Designing a minibinder against a bacterial ribonuclease P protein

The target is the protein component of ribonuclease P from Gammaproteobacteria.

Target sequence: MERPVPGQGYGFPRSHRLASPVEFRFVFEDACRSSDSWLTVLARPNSLAHPRLGLALSRKQIRKAVDRNRIKRLVRESFRLRQAQLGTIDYVVMARTPATSVNSAVLLRALEKHWLILTRRCSGSSSP

Starting binder sequence: QSFAQRLLRRLFDEMERHLSDDAFIEFLFIIAIFLDEYEERREEGGGEDAEEALMAALEEALEGFSPEDRRIIIREFRRFLRRLRNQ

The predicted pose of the binder on its target:
């Protein structure tokens, strides 16, 4: 099985990540929102040529690192695979405690529904 | 641009002044969850008792912060909710 080479295919480079306070604050200040029992996803159009993803997993709500890391991997993989369809939008994914006990396929289907809703809701403000 | 968005920016300005970068990001995560809960309770017609229960739960959620940071967060979030309610 061949592995992807960093920087040659669909990766998750730093330019596609939200990590700084300013970057997270940008989304939190004025976001479209989509929520269910497991996930809340925030979205705000950016001025870039690509989407970005931030992960907001509270250590209080999800205390075990293994649970947070599982959710992070699922979200990052889903984001990577759908990048071309996510628009020029910043997304923040938050997980609620029940997400730790739901199977991965169900969680991924829920996440993909949020992507669809938010991409449609937020991209209506973009020029053609 | 809503009044609530302006209040949120003022809250974030105050918190950025007092919190380290890592603490501020954790604050954002926790507050976003609690704002969702506040909106649900407001739609259900919750009163002062529901707001106080929310504030008590917030205090517990902040246990990973220093005592000083917790005090500031609780003070400023309570001010934020009060201003939001009085609109």
């Amino acid at each position: 099985m061949e592995r992807p080479v960093p920087g040659q295919g669909y990766g998750f480079p730093r330019s596609h990540r939200l990590a700084s306070p300013v970057e997270f604050r940008f989304v939190f200040e004025d976001a479209c929102r989509s929520s269910d029992s497991w996930l809340t996803v925030l979205a705000r159009p950016n001025s870039l040529a690509h989407p970005r993803l931030g992960l907001a997993l509270s250590r209080k709500q999800i205390r075990k690192a293994v649970d947070r890391n599982r959710i992070k991997r699922l979200v990052r993989e889903s984001f990577r695979l759908r990048q071309a369809q996510l628009g020029t939008i910043d997304y923040v994914v938050m997980a609620r405690t029940p997400a730790t006990s739901v199977n991965s396929a169900v969680l991924l289907r829920a996440l993909e529904k949020h992507w669809l809703i938010l991409t449609r809701r937020c991209s209506g403000s973009s020029s053609p | 641009q809503s009044f609530a968005q302006r209040l949120l920016r003022r809250l974030f300005d105050e918190m950025e002044r007092h919190l380290s970068d890592d603490a501020f990001i954790e604050f954002l995560f926790i507050i976003a969850i609690f704002l969702d809960e506040y909106e649900e309770r407001r739609e259900e017609g919750g009163g002062e008792d529901a707001e106080e229960a929310l504030m008590a739960a917030l205090e517990e959620a902040l246990e990973g912060f220093s005592p000083e940071d917790r005090r500031i967060i609780i003070r400023e979030f309570r001010r934020f909710l009060r201003r939001l309610r009085n609109q």

Every structure and binding outcome here is a prediction drawn from a computed model of the interface, not a measurement.

The first variant makes the changes E16R and F29Y in the binder and is predicted to be neutral. In helix 1, E16 forms a salt bridge with target R25, which the like-charged R16 only grazes. In helix 2, F29 rests against target F24 and A56. Y29 instead meets target A56, S58, Q61 and M94, and hydrogen bonds to the backbone of A95. A gain at one site may offset a loss at the other. The starting design remains the parent sequence, the best so far and the basis for further changes.

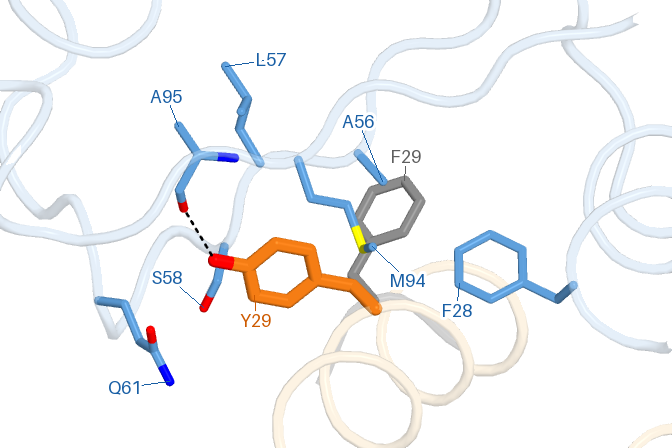
The change F29Y near target A56, S58, Q61, M94 and A95, with the old side chain in gray, the new one in orange and target residues in blue. The close-ups each come from a single predicted structure, whose polar contacts are dashed; some don't hold up in repeat predictions, and the text doesn't count them.

With L28I and F29W, both in helix 2, the modelled interaction gets weaker. Binder L28 touches target F24, R25 and F28, but the isoleucine, which branches closer to the backbone, misses R25. W29 gives up target F24 and A56 for S58, Q61, M94 and a hydrogen bond to the A95 backbone. Binder I25 also loses target P21. The new contacts apparently do not repay the lost packing, and neither change is kept.

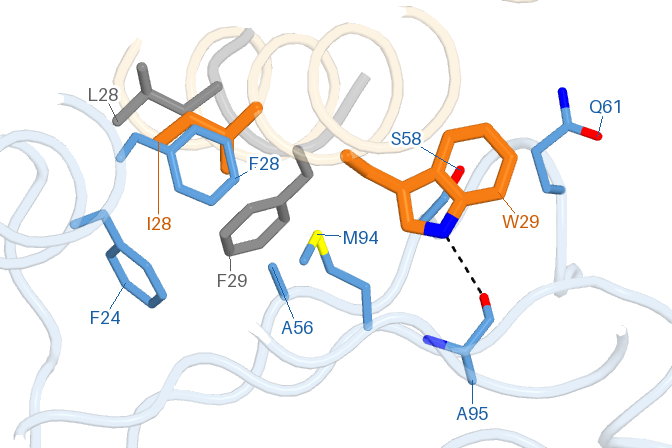
The changes F29W and L28I, with target F24, F28, A56, S58, Q61, M94 and A95.

The pair F12D and E60H underperforms in silico and is set aside. In the parent sequence, the ring of F12 in helix 1 lies against target R25, F28 and E29, while E60 in helix 3 only brushes target K60. The variant cannot be placed reliably on the target, so its contacts are unknown. F12D is the likelier cause, since it replaces a broad nonpolar surface with a small charged group beside an acidic target residue.

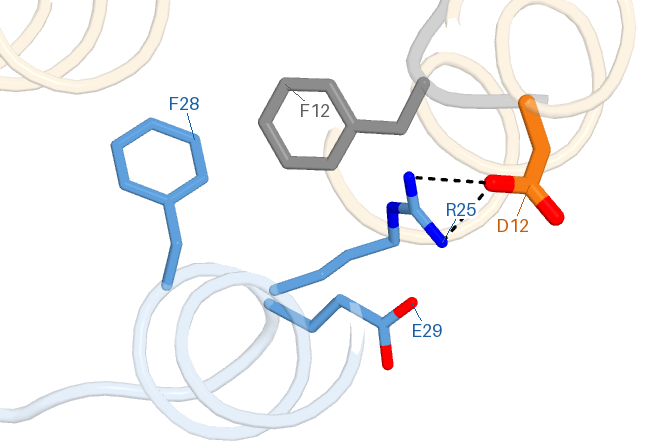
The change F12D, with target R25, F28 and E29.

L8D and F12E together are predicted to be strongly deleterious, and both are dropped. Binder L8 and F12 sit a turn apart in helix 1, and both touch target E29. Again the model finds no dependable binding arrangement. A reasonable inference is that the new carboxylates remove nonpolar packing while bringing negative charge up to E29.

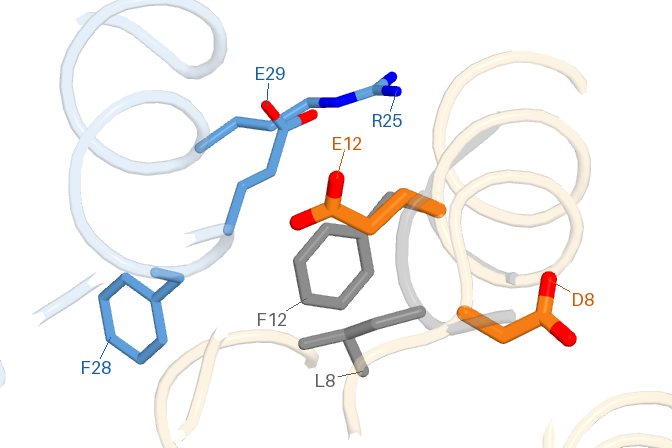
The changes F12E and L8D, laid onto the pose of the parent sequence, with target R25, F28 and E29.

A variant with Q5T, L8K and I33F outperforms the parent sequence in silico. Binder Q5 hydrogen bonds to target D30, whereas T5 leans on D30 and bonds to the backbone of E29. K8 keeps the contact with target E29 and offers it an opposite charge. In helix 2, I33 hardly reaches target Q61, but the larger F33 spreads across S58, Q61, M94 and A95.

Elsewhere, binder D36 gains target T40 and binder E43 pairs with target R33, while binder D21, L28 and A32 lose some packing. The ring plausibly covers surface that isoleucine leaves open, though the credit cannot be divided. All three changes enter the parent sequence.

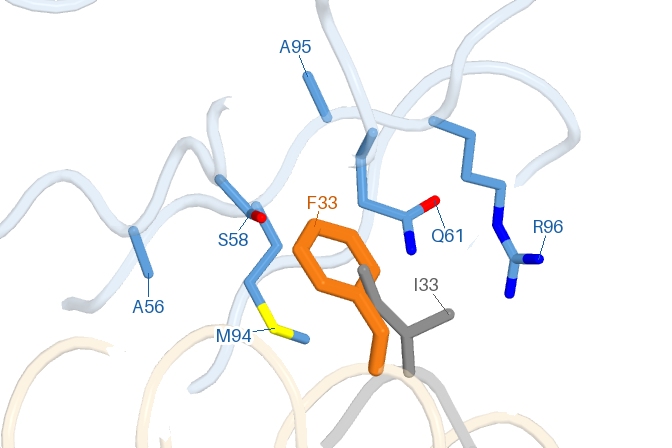
The change I33F, with target A56, S58, Q61, M94, A95 and R96.

L28W with F33V is expected to hurt badly. In the parent sequence, binder L28 sits against target F28, and binder F33 covers the patch around target M94. The variant has no trustworthy pose to inspect. Tryptophan may be too bulky for the first site, and valine too short for the second. The parent sequence keeps L28 and F33.

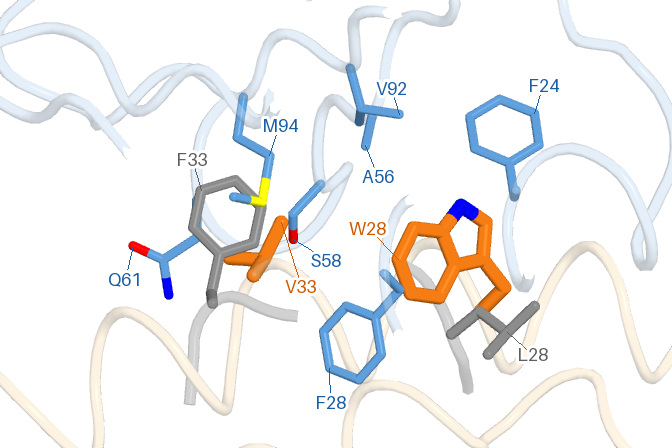
The changes L28W and F33V, with target F24, F28, A56, S58, Q61, V92 and M94.

The modelled interaction gets stronger with R9K and F29V. In helix 1, R9 forms a salt bridge with target E29 but also lies near the like-charged target R44. K9 has neither interaction, still touches E29, and makes a backbone hydrogen bond with target R25. Binder V29 contacts target A56 and M94, where F29 met F24 and A56.

Binder D21, L28 and A32 regain target P21, F24 and M94 respectively, although binder T5, F33 and D36 each give up an interaction. The smaller valine may let helix 2 settle more closely, and lysine may relieve some repulsion. Both changes are carried forward.

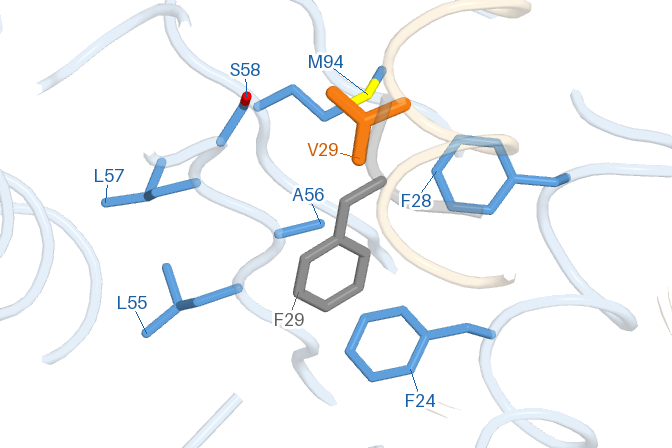
The change F29V, with target F24, F28, L55, A56, L57, S58 and M94.

Combining F12V and D36H makes the modelled interaction much weaker. Binder V12 reaches target R25 but not F28 or E29, which the phenylalanine also covers. In helix 2, D36 forms salt bridges with target R33 and R96, while H36 merely touches R33. Binder T5 also loses its packing with target D30, and binder K9 its backbone bond with target R25. Lost nonpolar coverage and lost charge pairing could each contribute, and the variant is discarded.

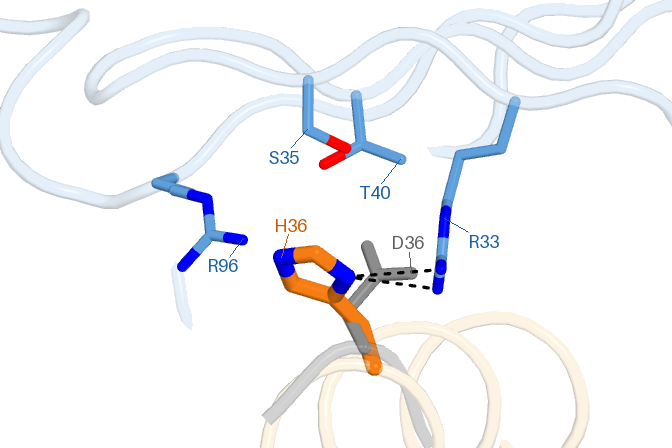
The change D36H, with target R33, S35, T40 and R96.

The changes K9V and E26N are predicted to be deleterious and are not retained. Binder V9 preserves the lysine's backbone bond with target R25 and its contact with E29, though without a positive charge. In helix 2, E26 touches and hydrogen bonds to target S58, whereas the shorter, neutral N26 finds no lasting partner. That lost bond is the visible difference, but removing either charge may also matter.

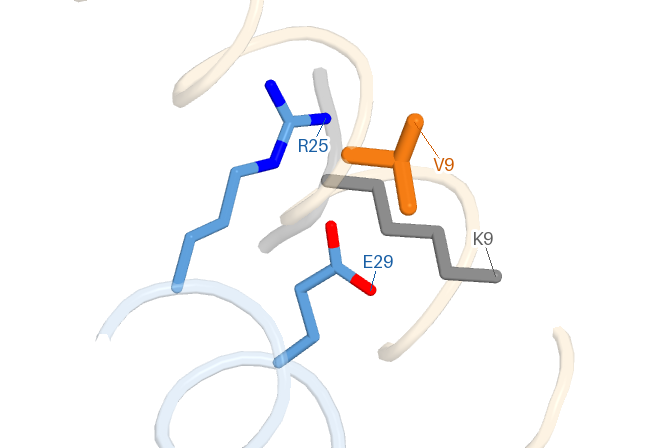
The change K9V, with target R25 and E29.

E16D, F24L and A32V jointly underperform in silico. Binder D16 keeps the salt bridge with target R25. Binder F24, in helix 2, touches target P21 and R25, but L24 reaches only P21. Binder V32 adds target L42 to the alanine's contacts with F28 and M94, and binder F33 gains target T40.

Meanwhile, binder K9 loses its bond with target R25, and binder I25 and L28 lose target P21 and F24. Extra bulk at one end of the contact surface, or less at the other, may shift helix 2 unfavorably. The parent sequence stands.

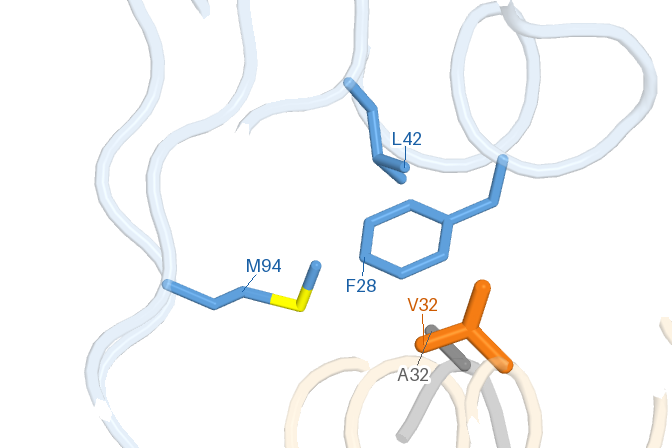
The change A32V, with target F28, L42 and M94.

A variant carrying K8R, F12K and F24Y is expected to hurt severely. The original binder residues cover the target helix: K8 meets E29, F12 meets R25, F28 and E29, and F24 meets P21 and R25. The model cannot settle on a complex for the variant, which is abandoned. K8R and F24Y are fairly conservative, so suspicion falls on F12K, which removes the ring and puts a positive charge near target R25.

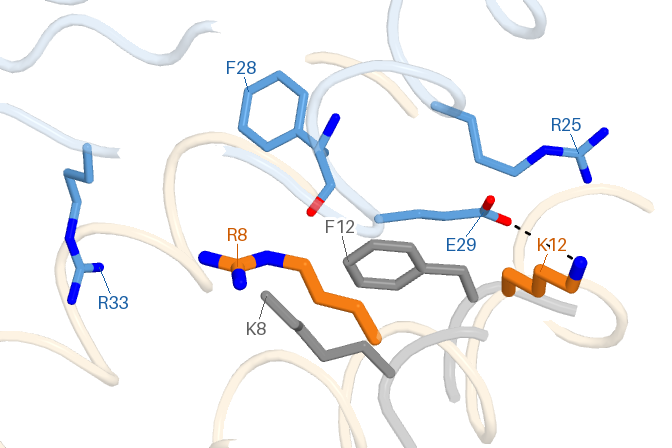
The changes F12K and K8R, with target R25, F28, E29 and R33.

D22E and E37D, both in helix 2, are predicted to be beneficial. Binder position 22 stays out of regular contact with the target either way. E37 likewise has no stable partner, but D37 forms a salt bridge with target R96, and neighboring binder D36 gains a hydrogen bond to target T40. The net charge is unchanged, which suggests that the placement of the carboxylate matters. Both changes join the parent sequence.

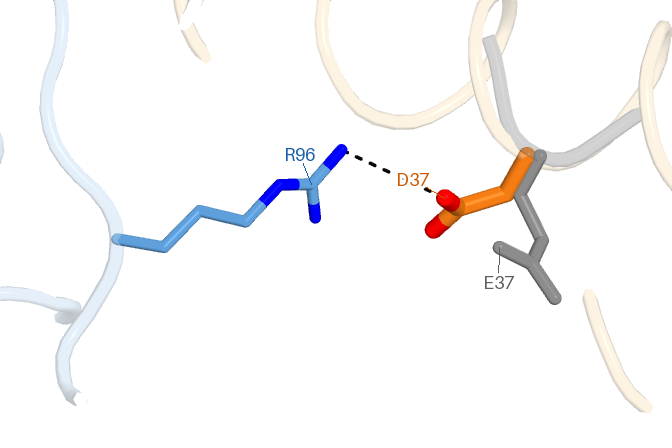
The change E37D, with target R96.

With D13W and E26H, the modelled interaction becomes far weaker. In helix 1, D13 forms a salt bridge with target R25, while W13 makes no consistent contact. Binder position 26 is marginal in both models, skimming target K60 as glutamate and S58 as histidine. Binder K9 and L28 also lose their interactions with target R25. The losses cluster on that arginine, pointing to D13W as the probable cause. Neither change is adopted.

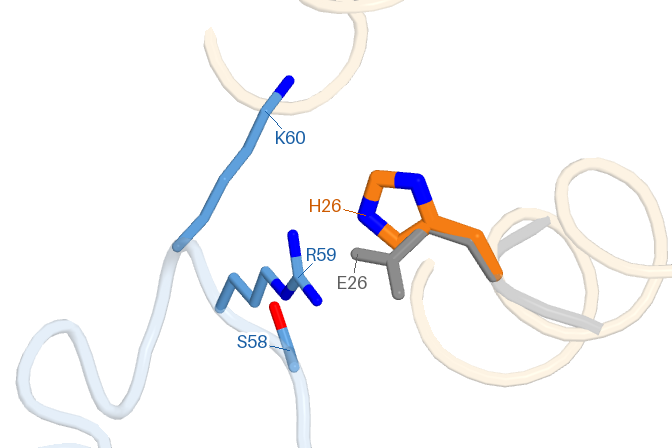
The change E26H, with target S58, R59 and K60.

The combination of V29Y and D36Q underperforms by a wide margin in silico and is rejected. Binder V29 touches target M94, while Y29 adds A56, S58 and Q61, with hydrogen bonds to Q61 and the A95 backbone. Binder Q36 still touches target R33 and bonds to S35, but lacks the aspartate's salt bridges with R33 and R96 and its bond to T40. Binder D37 also loses target R96, and binder T5 its bond to target D30.

Tyrosine at position 29 is part of an earlier neutral variant, so the lost salt bridges are the likelier explanation, although the ring now has F33 as a neighbor. Additional contacts do not guarantee a better prediction.

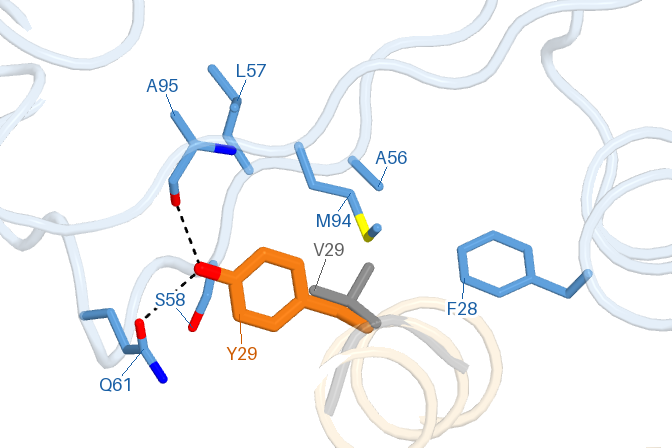
The change V29Y, with target F28, A56, L57, S58, Q61, M94 and A95.

L28M, F33E and D37F are together expected to hurt. Binder M28 meets the same target residues as leucine: F24, R25 and F28. Binder E33 trades the ring's packing against target Q61, M94, A95 and R96 for a hydrogen bond to T40 and a salt bridge with R96. Binder F37 loses the aspartate's bridge to R96 and gains no partner.

Binder E60 gains a backbone hydrogen bond with target K60, but binder T5 and D36 lose their hydrogen bonds. The ring and the acid seem better suited to their existing places, and the parent sequence is unchanged.

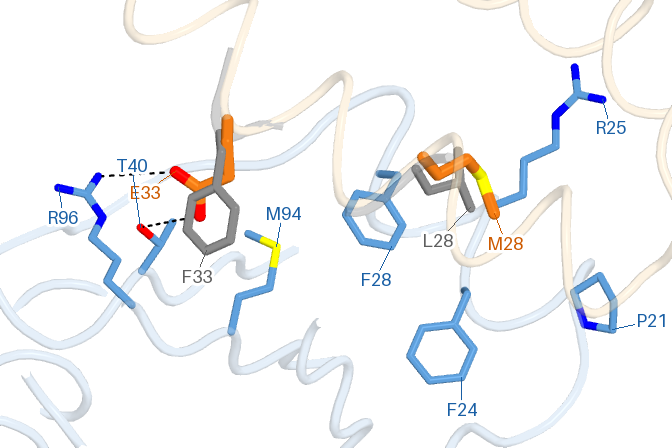
The changes F33E and L28M, with target P21, F24, R25, F28, T40, M94 and R96.

The modelled interaction weakens with T5H and D21K, so neither is kept. Binder H5 still touches target D30 but lacks the threonine's hydrogen bond to it. At the start of helix 2, K21 touches target P21 just as D21 does. The missing bond may explain the result. So might the charge reversal, since an acid generally suits the start of a helix and this target is rich in arginine.

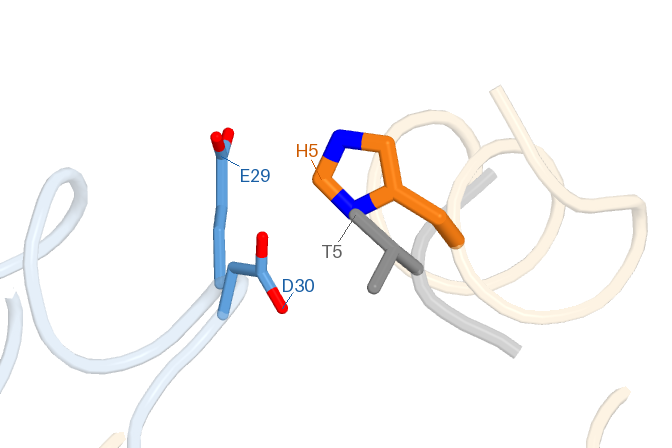
The change T5H, with target E29 and D30.

A4R, E39D and E63K are expected to help as a group. In helix 2, E39 only skims target R33, while D39 forms a salt bridge with it. In helix 1, A4 has no regular contact, and R4 comes close to the like-charged target R33, which is hard to read as a benefit. Position 63 in helix 3 just brushes target K60 with either charge. Binder K8 also gains a hydrogen bond to the backbone of target F28. The new bridge and bond are plausible sources of the gain, and all three changes pass into the parent sequence.

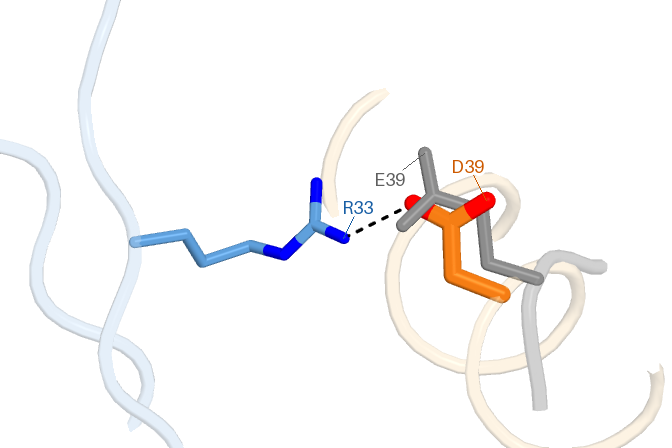
The change E39D, with target R33.

E26D and N86Q leave the modelled interaction essentially unchanged. Neither binder position 26 in helix 2 nor position 86 in helix 4 holds a steady contact with the target, before or after. Each change also preserves the chemistry of the side chain, so a neutral prediction is unsurprising. The parent sequence stays as it is.

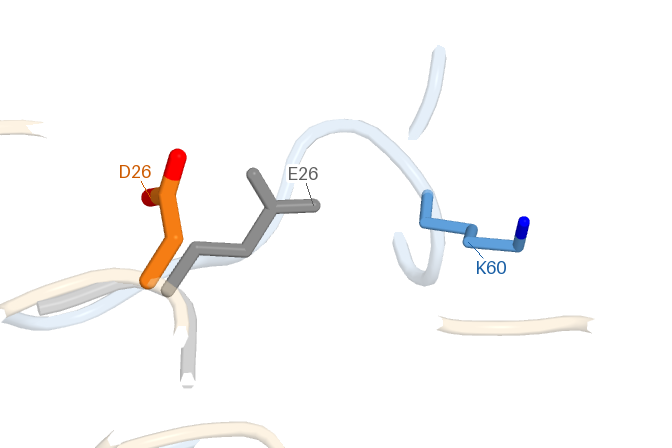
The change E26D, with target K60.

The best design overall carries A4R, Q5T, L8K, R9K, D22E, F29V, I33F, E37D, E39D and E63K. It far outperforms the starting design in silico, and its interface is predicted with confidence.

Final binder sequence: QSFRTRLKKRLFDEMERHLSDEAFIEFLVIIAFFLDDYDERREEGGGEDAEEALMAALEEALKGFSPEDRRIIIREFRRFLRRLRNQ

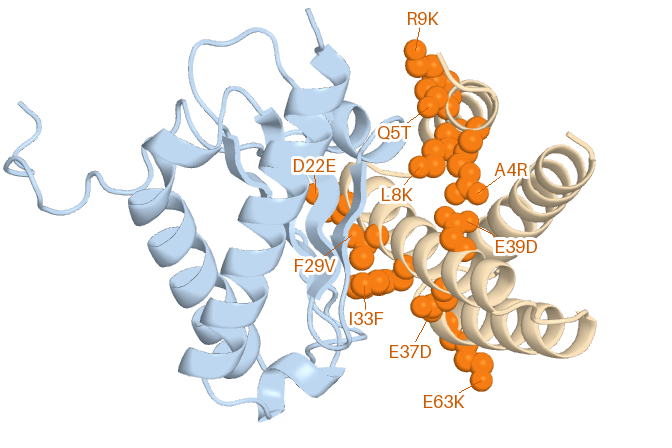
The whole final complex, with the target in pale blue, the binder in pale orange and the side chains that differ from the start as orange spheres.

The predictions favor a binder whose first two helices cover the target's F24, R25, F28 and M94 with well-fitted nonpolar side chains. That means phenylalanine at binder positions 12, 24 and 33, leucine at 28, and small residues such as V29 and A32. Around this core, they favor acids facing the target's arginines: binder D13 and E16 for R25, and binder D36, D37 and D39 for R33 and R96. Along the target's acidic E29 and D30, they favor lysines at binder positions 8 and 9 and a hydrogen-bonding threonine at 5.

The predictions argue against charging or shrinking binder F12, replacing the acids at 13 and 36, and giving up the ring at 33. Extra bulk at binder positions 28, 29 and 32 brings no predicted gain in the combinations tried. Because every variant combines changes, these preferences are inferences, best supported at positions 12 and 36, where different replacements repeatedly accompany much weaker modelled binding.